# Mutating a minibinder against an M48 family metallopeptidase

The target is an M48 family metallopeptidase from Bacillota.

Target sequence: MDKSTEKTVYSPGGCEFALIRSKRRTAAIYIRPGGRVEVRAPLGMARRDIDRFVDQKAGWIAKHAAASAAAAAQRQAFRVEPGRRFLWLGVEYPAVYRPGCPAAGFDGGRFLLPSACGARNLPAMVQLYRDMAAAFIAGRVEIYAARMGLRPRSVRVTGARTRWGSCSGKNGLCFSWRLALTPPFCVDYVVVHELCHIKEHNHSPSFWRQVEEVLPDYPSRRDELKRYGRLLARQNWEDGRADI

Starting binder sequence: MMEEYKKLVREKIEEVLKENPGLSKDQVKQKVHVKMVAYQDPDLALSKEEEKELFKKFVKEAEELL

Predicted structure:
Amino acid sequence: MDKSTEKTVYSPGGCEFALIRSKRRTAAIYIRPGGRVEVRAPLGMARRDIDRFVDQKAGWIAKHAAASAAAAAQRQAFRVEPGRRFLWLGVEYPAVYRPGCPAAGFDGGRFLLPSACGARNLPAMVQLYRDMAAAFIAGRVEIYAARMGLRPRSVRVTGARTRWGSCSGKNGLCFSWRLALTPPFCVDYVVVHELCHIKEHNHSPSFWRQVEEVLPDYPSRRDELKRYGRLLARQNWEDGRADI
Amino acid sequence: MMEEYKKLVREKIEEVLKENPGLSKDQVKQKVHVKMVAYQDPDLALSKEEEKELFKKFVKEAEELL
């Protein structure tokens, strides 16, 4: 696709954006990583109409572009080293250096890191999180599966970045280890959600009634989980590492 | 109840030792603690401080298993 039609421009109200004209019906505003504003517009849409559209959304654009830029800066600055704080079950704990052990640890109040300089700490922390998440999530699944009269075929933890959990057609449950960084309140929602997929493989009203029967407050849990999703998007756990 | 918590701690210690031979004492305690939190009754909320103190107490009382 030829990108020669992309231009960085300013609206009369002072909003900077990349204007991209293409074959489409309507104009749309996108906030790209780092806070870059992109407007995609129909080939025939008048520039004054594009500018009016942008200026009418100026407050929304400024807010979301600033948030995106801040998140990108935080990802770039993210380090796994002594003196930093890291989440477990919705609580931040300090991390300290522990010499003489190649693995990361957690003693109930602090993370214990194998390196003072940070070079090997990230993969060690990811392995610790995978181990702790696997044990925690398995326990939550066992409790709720028993209460719901369900039997998943298997429970696994993965490095998934784009979803918290899934249920296969053969009732195997998978959960991102990142889920265990959120409060048990949120973990339980995802666990119940995936267990309900054993009975209902879509998100019909019947599915949501089943979730509500177990967790009447599930909308508040889902909202809190969205908040953690945005918070965790500011952390770079994938630098130089391939997850399976 | 504290008696149920005490019993569960001992069960999880034995379980972790069986599943993970050769782990250090600290590694065993770490895994047991995660399991204790995971198996809390979702309808009964212990504060973070209460849970930590109970775990510390009953792991110490079961130290002969380690």

All structures and outcomes here are computed predictions, not experimental measurements.

## Design 1

The starting binder, the first working design, cannot be placed reliably on the target, so its contacts are unknown. Would aspartate in place of Lys56, in its third helix, leave binding unaffected?

Prediction: No, binding drops. The charge reversal leaves the pose uncertain, with no contacts to explain the decline.

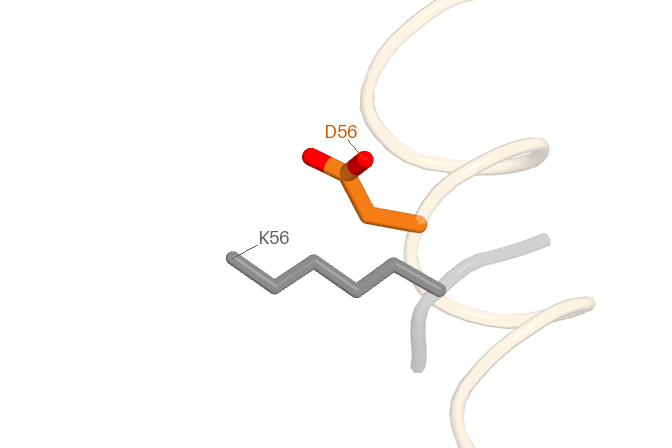
Aspartate in place of Lys56, overlaid on the new pose with no target residue nearby; close-ups show old side chains gray, new ones orange and target residues blue. These views use one predicted model apiece and draw its polar contacts as dashes; the text counts only contacts that most of the models share.

## Design 2

Binder Val34, in the second helix, has no established partner. What affinity change is expected with alanine in its place?

Prediction: A decrease. The smaller side chain offers less nonpolar surface, but without a dependable pose the cause is unclear.

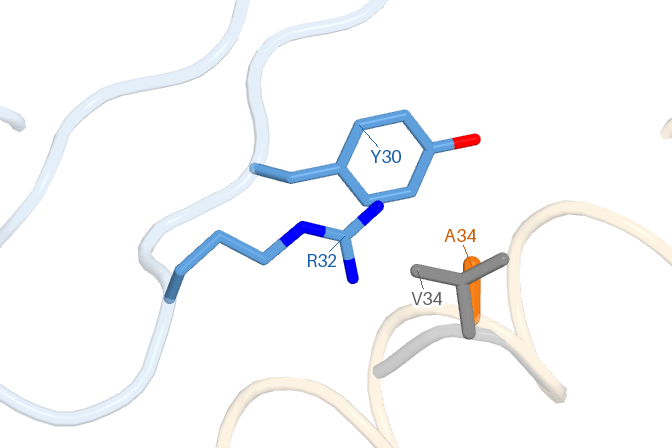
Alanine in place of Val34, overlaid on the new pose near target Tyr30 and Arg32.

## Design 3

Two mutations fall in the binder's still unplaced second helix: tyrosine in place of Val34 and valine in place of Tyr39. Does this variant bind more tightly than the working design?

Prediction: No, binding is weaker. The pose remains unresolved, and the two effects cannot be separated.

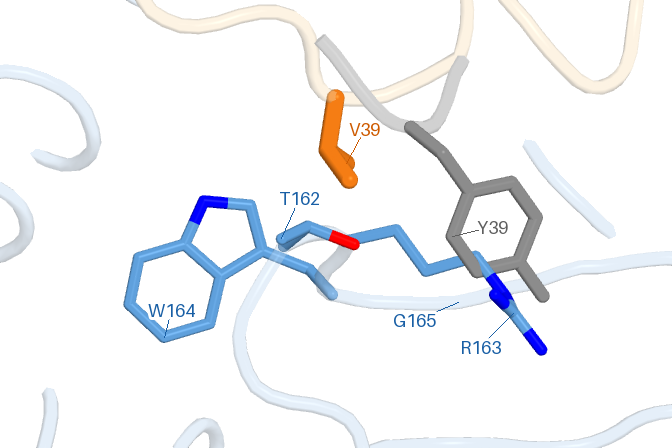
Valine in place of Tyr39, overlaid on the new pose near target Arg163 and Trp164.

## Design 4

Binder Pro42 lies in a loop, with no known contacts. Is valine in its place good or bad for binding?

Prediction: Bad. No clear pose emerges. Losing proline's rigidity may loosen the loop, though no contacts support that idea.

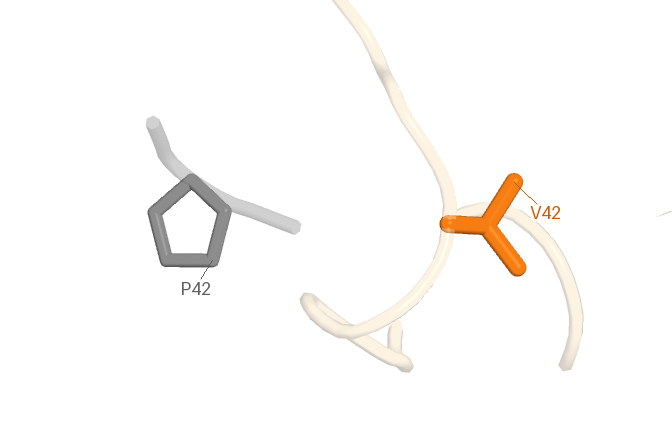
Valine in place of Pro42, overlaid on the new pose with no target residue nearby.

## Design 5

Binder Lys48, in the third helix, likewise has no assigned partner. Does leucine in its place deserve priority when choosing binders to make?

Prediction: Yes, binding rises greatly. The binder now settles into a defined pose, with Leu48 against target Val91. A nonpolar side chain probably suits that greasy surface better than a charged one. This becomes the working design.

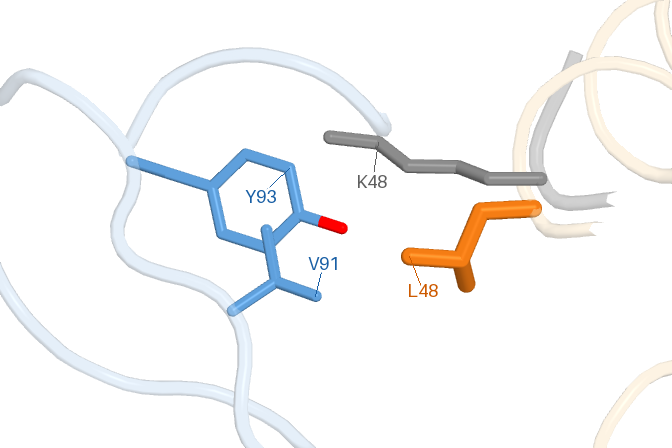
Leucine in place of Lys48, near target Val91 and Tyr93.

## Design 6

Binder Gln30, in the second helix, hydrogen-bonds to the backbone of target Phe106. Does methionine in its place improve binding?

Prediction: No, it makes binding worse. Met30 rests against target Phe106 and Met132, and binder Phe55 reaches target Gly108. In this setting, the added packing apparently fails to repay the lost hydrogen bond. The working design keeps Gln30.

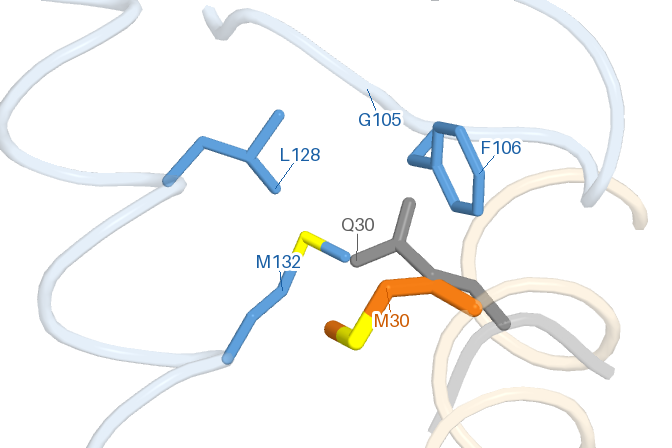
Methionine in place of Gln30, near target Phe106, Leu128 and Met132.

## Design 7

Binder Val37, in the second helix, lies against target Phe136. Would glutamate in its place leave binding unaffected?

Prediction: No, binding drops sharply, and the pose becomes unreliable. The likely cause is the cost of stripping water from a carboxylate to press it against an aromatic ring.

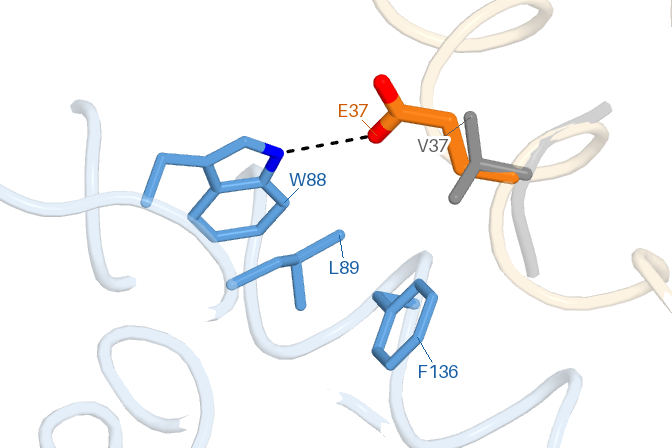
Glutamate in place of Val37, near target Trp88, Leu89 and Phe136.

## Design 8

Binder Ala38, in the second helix, touches target Phe136, and its backbone hydrogen-bonds to target Arg140. Binder Leu48 meets target Val91. What affinity change is expected with isoleucine in place of Ala38 and phenylalanine in place of Leu48?

Prediction: A large decrease. The binder loses its defined placement. Both mutations add bulk and could crowd the interface, but neither is isolated here.

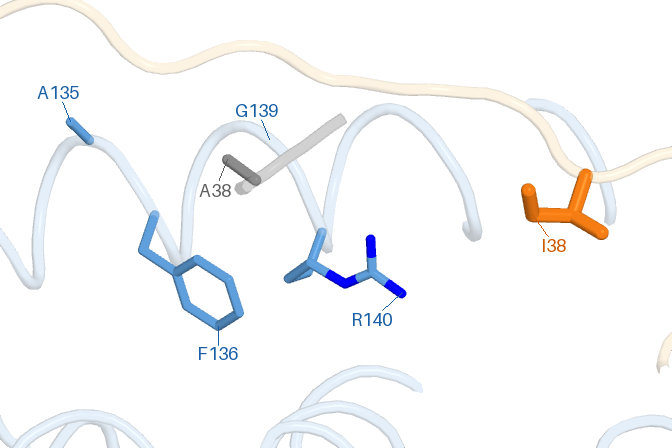
Isoleucine in place of Ala38, overlaid on the earlier pose near target Phe136, Gly139 and Arg140.

## Design 9

Binder Val34 nestles among target Trp88, Met132, Ala135 and Phe136, a helical turn from binder Ala38 and its contacts with target Phe136 and Arg140. With proline in place of Val34 and leucine in place of Ala38, does the binder hold more tightly than the working design?

Prediction: No, binding is much weaker. The pose changes, and Pro34 has no lasting partner. Leu38 lies against target Trp164, Tyr189, Val190 and His193, with a backbone-to-backbone hydrogen bond to Trp164. Proline may distort the helix, leucine may not fit the original site, or both.

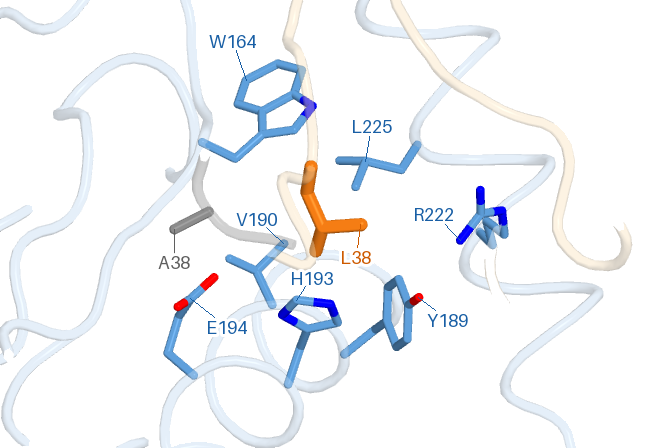
Leucine in place of Ala38, overlaid on the new pose near target Trp164, Tyr189, Val190 and His193.

## Design 10

Binder Ala45 sits in a loop and makes no consistent contact with the target. Is glycine in its place good or bad for binding?

Prediction: Good. Gly45 makes no consistent contact either, but binder Asp26 gains a salt bridge with target Arg98 and touches target Leu112, while also approaching the like-charged target Asp107. The effect seems indirect: a more flexible loop may let the helices seat better. The working design now carries Gly45 and Leu48.

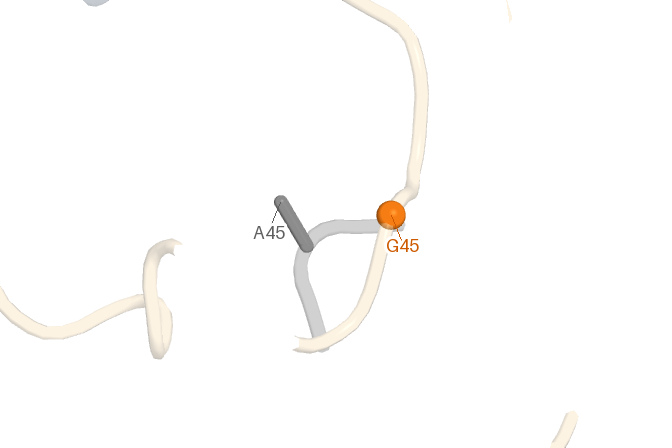
Glycine in place of Ala45, with no target residue close enough to draw.

## Design 11

Binder Pro42 now leans on target Tyr144 and Arg147 from its loop. Does isoleucine in its place deserve priority?

Prediction: No, binding falls steeply, and the pose is no longer dependable. Valine also fared worse here, suggesting that proline's ring shapes the loop in a way these branched side chains cannot.

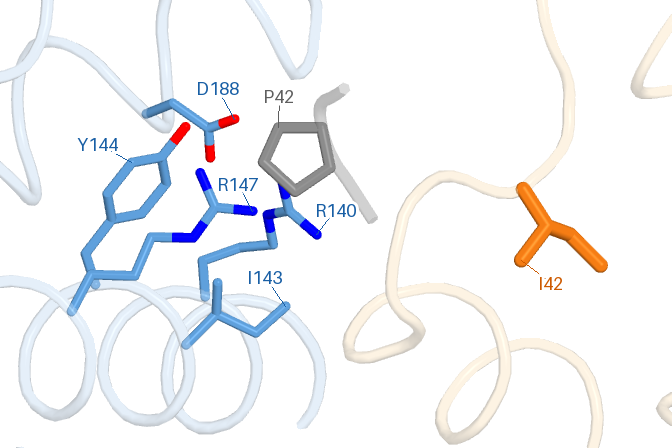
Isoleucine in place of Pro42, overlaid on the earlier pose near target Ile143, Tyr144 and Arg147.

## Design 12

In the binder's second helix, Lys29 lies against target Asp107, while Gln30 hydrogen-bonds to the backbone of target Phe106 and touches target Met132. Do glutamine in place of Lys29 and phenylalanine in place of Gln30 improve binding?

Prediction: No, they make it much worse. Gln29 has no stable partner, and Phe30 meets target Phe106 and Met132 without the hydrogen bond. Binder Tyr39 gains target Ile143, but binder Asp26 loses its contacts, including the salt bridge. A lost positive charge beside target Asp107 or an ill-fitting ring could be responsible.

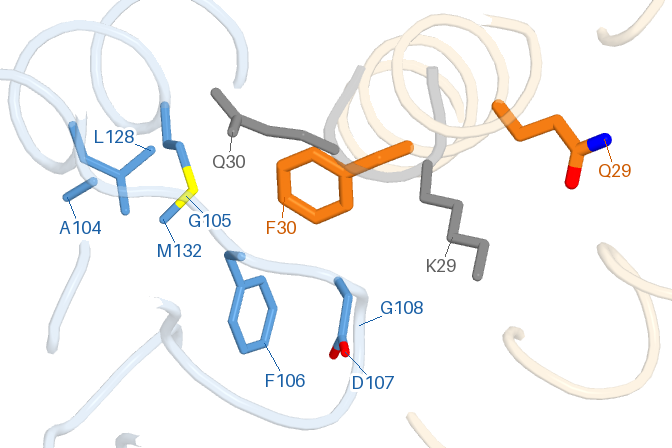
Glutamine in place of Lys29 and phenylalanine in place of Gln30, near target Phe106, Asp107 and Met132.

## Design 13

Binder His33, in the second helix, hydrogen-bonds to target Trp88 and fits against that residue and target Phe106 and Gly108. Would asparagine in its place leave binding unaffected?

Prediction: No, binding drops sharply, leaving no trustworthy pose. Asparagine can form hydrogen bonds, but probably lacks the reach and flat ring surface that this aromatic site favors.

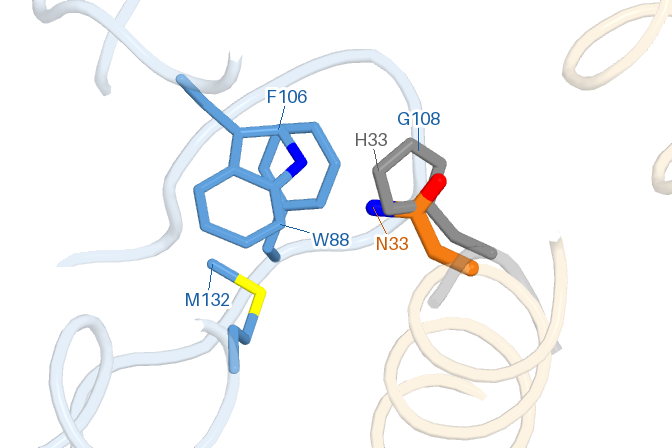
Asparagine in place of His33, overlaid on the earlier pose near target Trp88, Phe106 and Gly108.

## Design 14

In the binder's third helix, Lys52 touches target Tyr93 and sits near the like-charged target Arg85, while Lys56 has no regular partner. What affinity change is expected with histidine in place of Lys52 and methionine in place of Lys56?

Prediction: A decrease. His52 touches target Tyr93 and Gly109 and hydrogen-bonds to the backbone of target Gly108, which Met56 also contacts. Binder Pro42 gains target Ile143, and binder Asp26 no longer sits close to target Asp107. These changes look helpful, so the contacts do not explain the result.

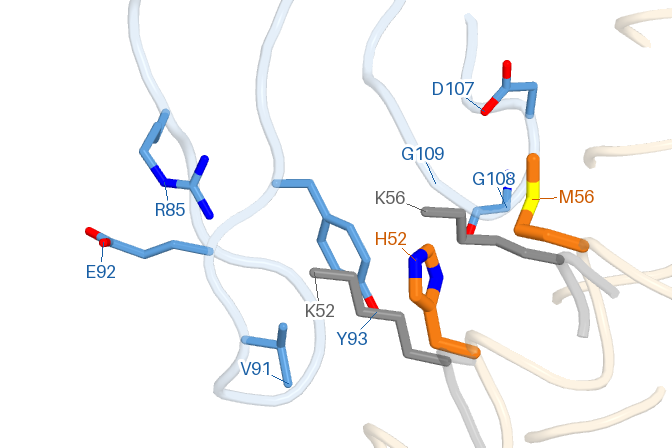
Histidine in place of Lys52 and methionine in place of Lys56, near target Arg85, Tyr93 and Gly108.

## Design 15

Binder Leu48 now lies against target Leu89, Val91 and Pro184. With lysine in place of Leu48, restoring the starting residue, does the binder hold more tightly than the working design?

Prediction: No, binding is far weaker, and the pose turns uncertain again. This mirrors Design 5 and supports the inference that this nonpolar patch tolerates a charge poorly, even with Gly45 present.

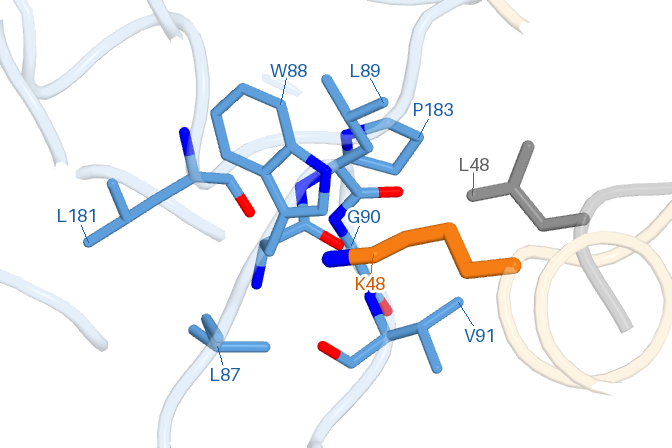
Lysine in place of Leu48, overlaid on the earlier pose near target Leu89 and Val91.

## Design 16

Binder Ala38 still touches target Phe136 and holds target Arg140 through a backbone hydrogen bond. Is leucine in its place, with no other mutation, good or bad for binding?

Prediction: Very bad. The binder cannot be placed reliably. The helix probably runs too close to the target here to admit a larger side chain, which also fits Designs 8 and 9.

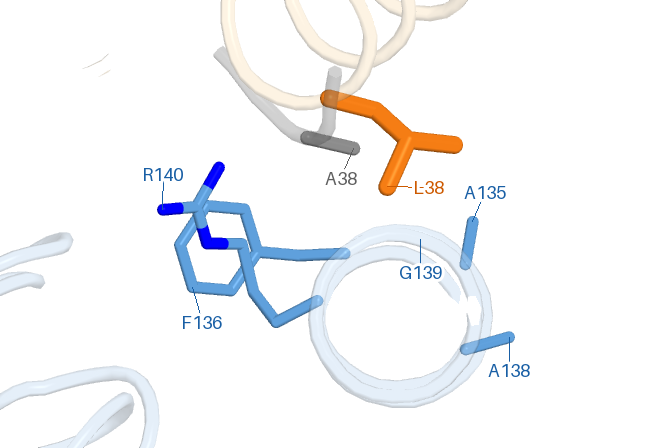
Leucine in place of Ala38, overlaid on the earlier pose near target Ala135, Phe136, Gly139 and Arg140.

## Design 17

Binder Gln30 hydrogen-bonds to the backbone of target Phe106 and touches target Met132, while binder Phe55, in the third helix, covers target Gly108. Does a design with glutamate in place of Gln30 and arginine in place of Phe55 deserve priority?

Prediction: No, binding falls greatly. Glu30 forms a salt bridge with target Arg98 and touches target Phe106, but the hydrogen bond and Met132 contact are gone. Arg55 lies against target Leu89. Both mutations put charges beside nonpolar residues, and either could outweigh the new bridge.

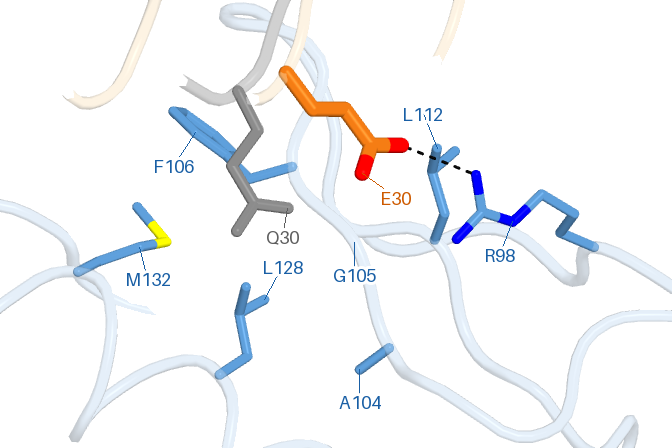
Glutamate in place of Gln30, near target Arg98, Phe106 and Met132.

## Design 18

Binder Gln30 retains its contacts with target Phe106 and Met132, and binder Val37 touches target Leu89 and Phe136. Do methionine in place of Gln30 and alanine in place of Val37 improve binding?

Prediction: Yes. Met30 fits among target Phe106, Leu128 and Met132, while Ala37 keeps only target Phe136. Binder Lys12 gains a salt bridge with target Glu142, and binder Tyr39 reaches target Ile143. Binder Asp26 is no longer close to target Asp107, and binder Pro42 leaves target Tyr144 and Arg147.

The smaller Ala37 may let the helix settle so that methionine fits better. However, Met30 alone fared worse in Design 6, before Gly45 was present, and Ala37 is never tried alone, so neither can take the credit. Both join the working design.

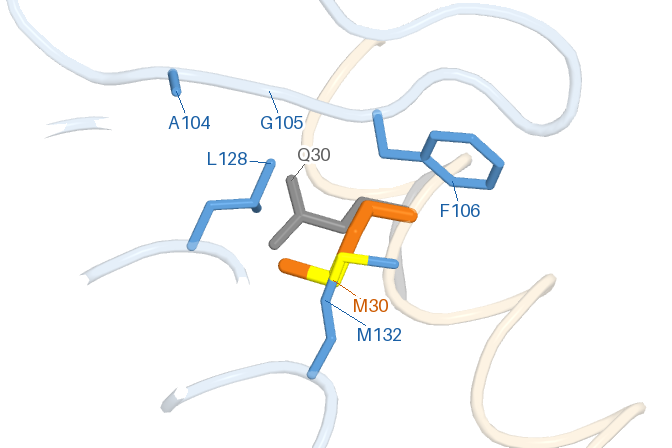
Methionine in place of Gln30, near target Phe106, Leu128 and Met132.

## What the target wants from a binder

Design 18 is the best overall, carrying Met30, Ala37, Gly45 and Leu48. It has a confidently modelled interface and far better predicted binding than the starting binder.

Final binder sequence: MMEEYKKLVREKIEEVLKENPGLSKDQVKMKVHVKMAAYQDPDLGLSLEEEKELFKKFVKEAEELL

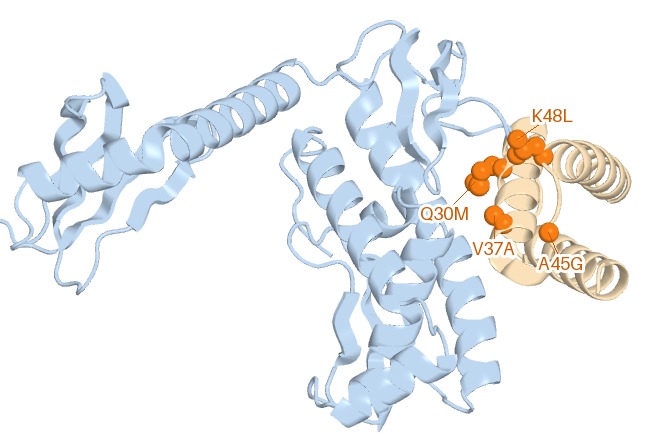
The final complex, with the target pale blue, the binder pale orange and the side chains that differ from the start as orange spheres.

The predictions favor an interface carried by the binder's second helix. Its center wants flexible, nonpolar Met30 (in combination with Ala37 and Gly45), the hydrogen-bonding ring of His33 against target Trp88, and Val34 against target Met132, Ala135 and Phe136. Position 37 suits a small nonpolar side chain. Position 38 favors alanine, which probably leaves room for the backbone at binder positions 38 and 40 to hydrogen-bond to target Arg140.

Around this center, the model pairs binder Asp26 with target Arg98, binder Lys12 and Tyr39 with target Glu142, binder Lys29 with target Asp107, and binder Phe55 with target Gly108, though no single mutation isolates these contributions. The predictions also favor Pro42 and Gly45 in the loop and leucine at position 48, although none is among the final model's main contacts.

They disfavor glutamate at binder position 37, lysine at 48, added bulk at 38, asparagine at 33 and branched replacements for Pro42. They also caution against choosing a mutation only because it adds a salt bridge or hydrogen bond, since designs that gain one can still have weaker predicted binding.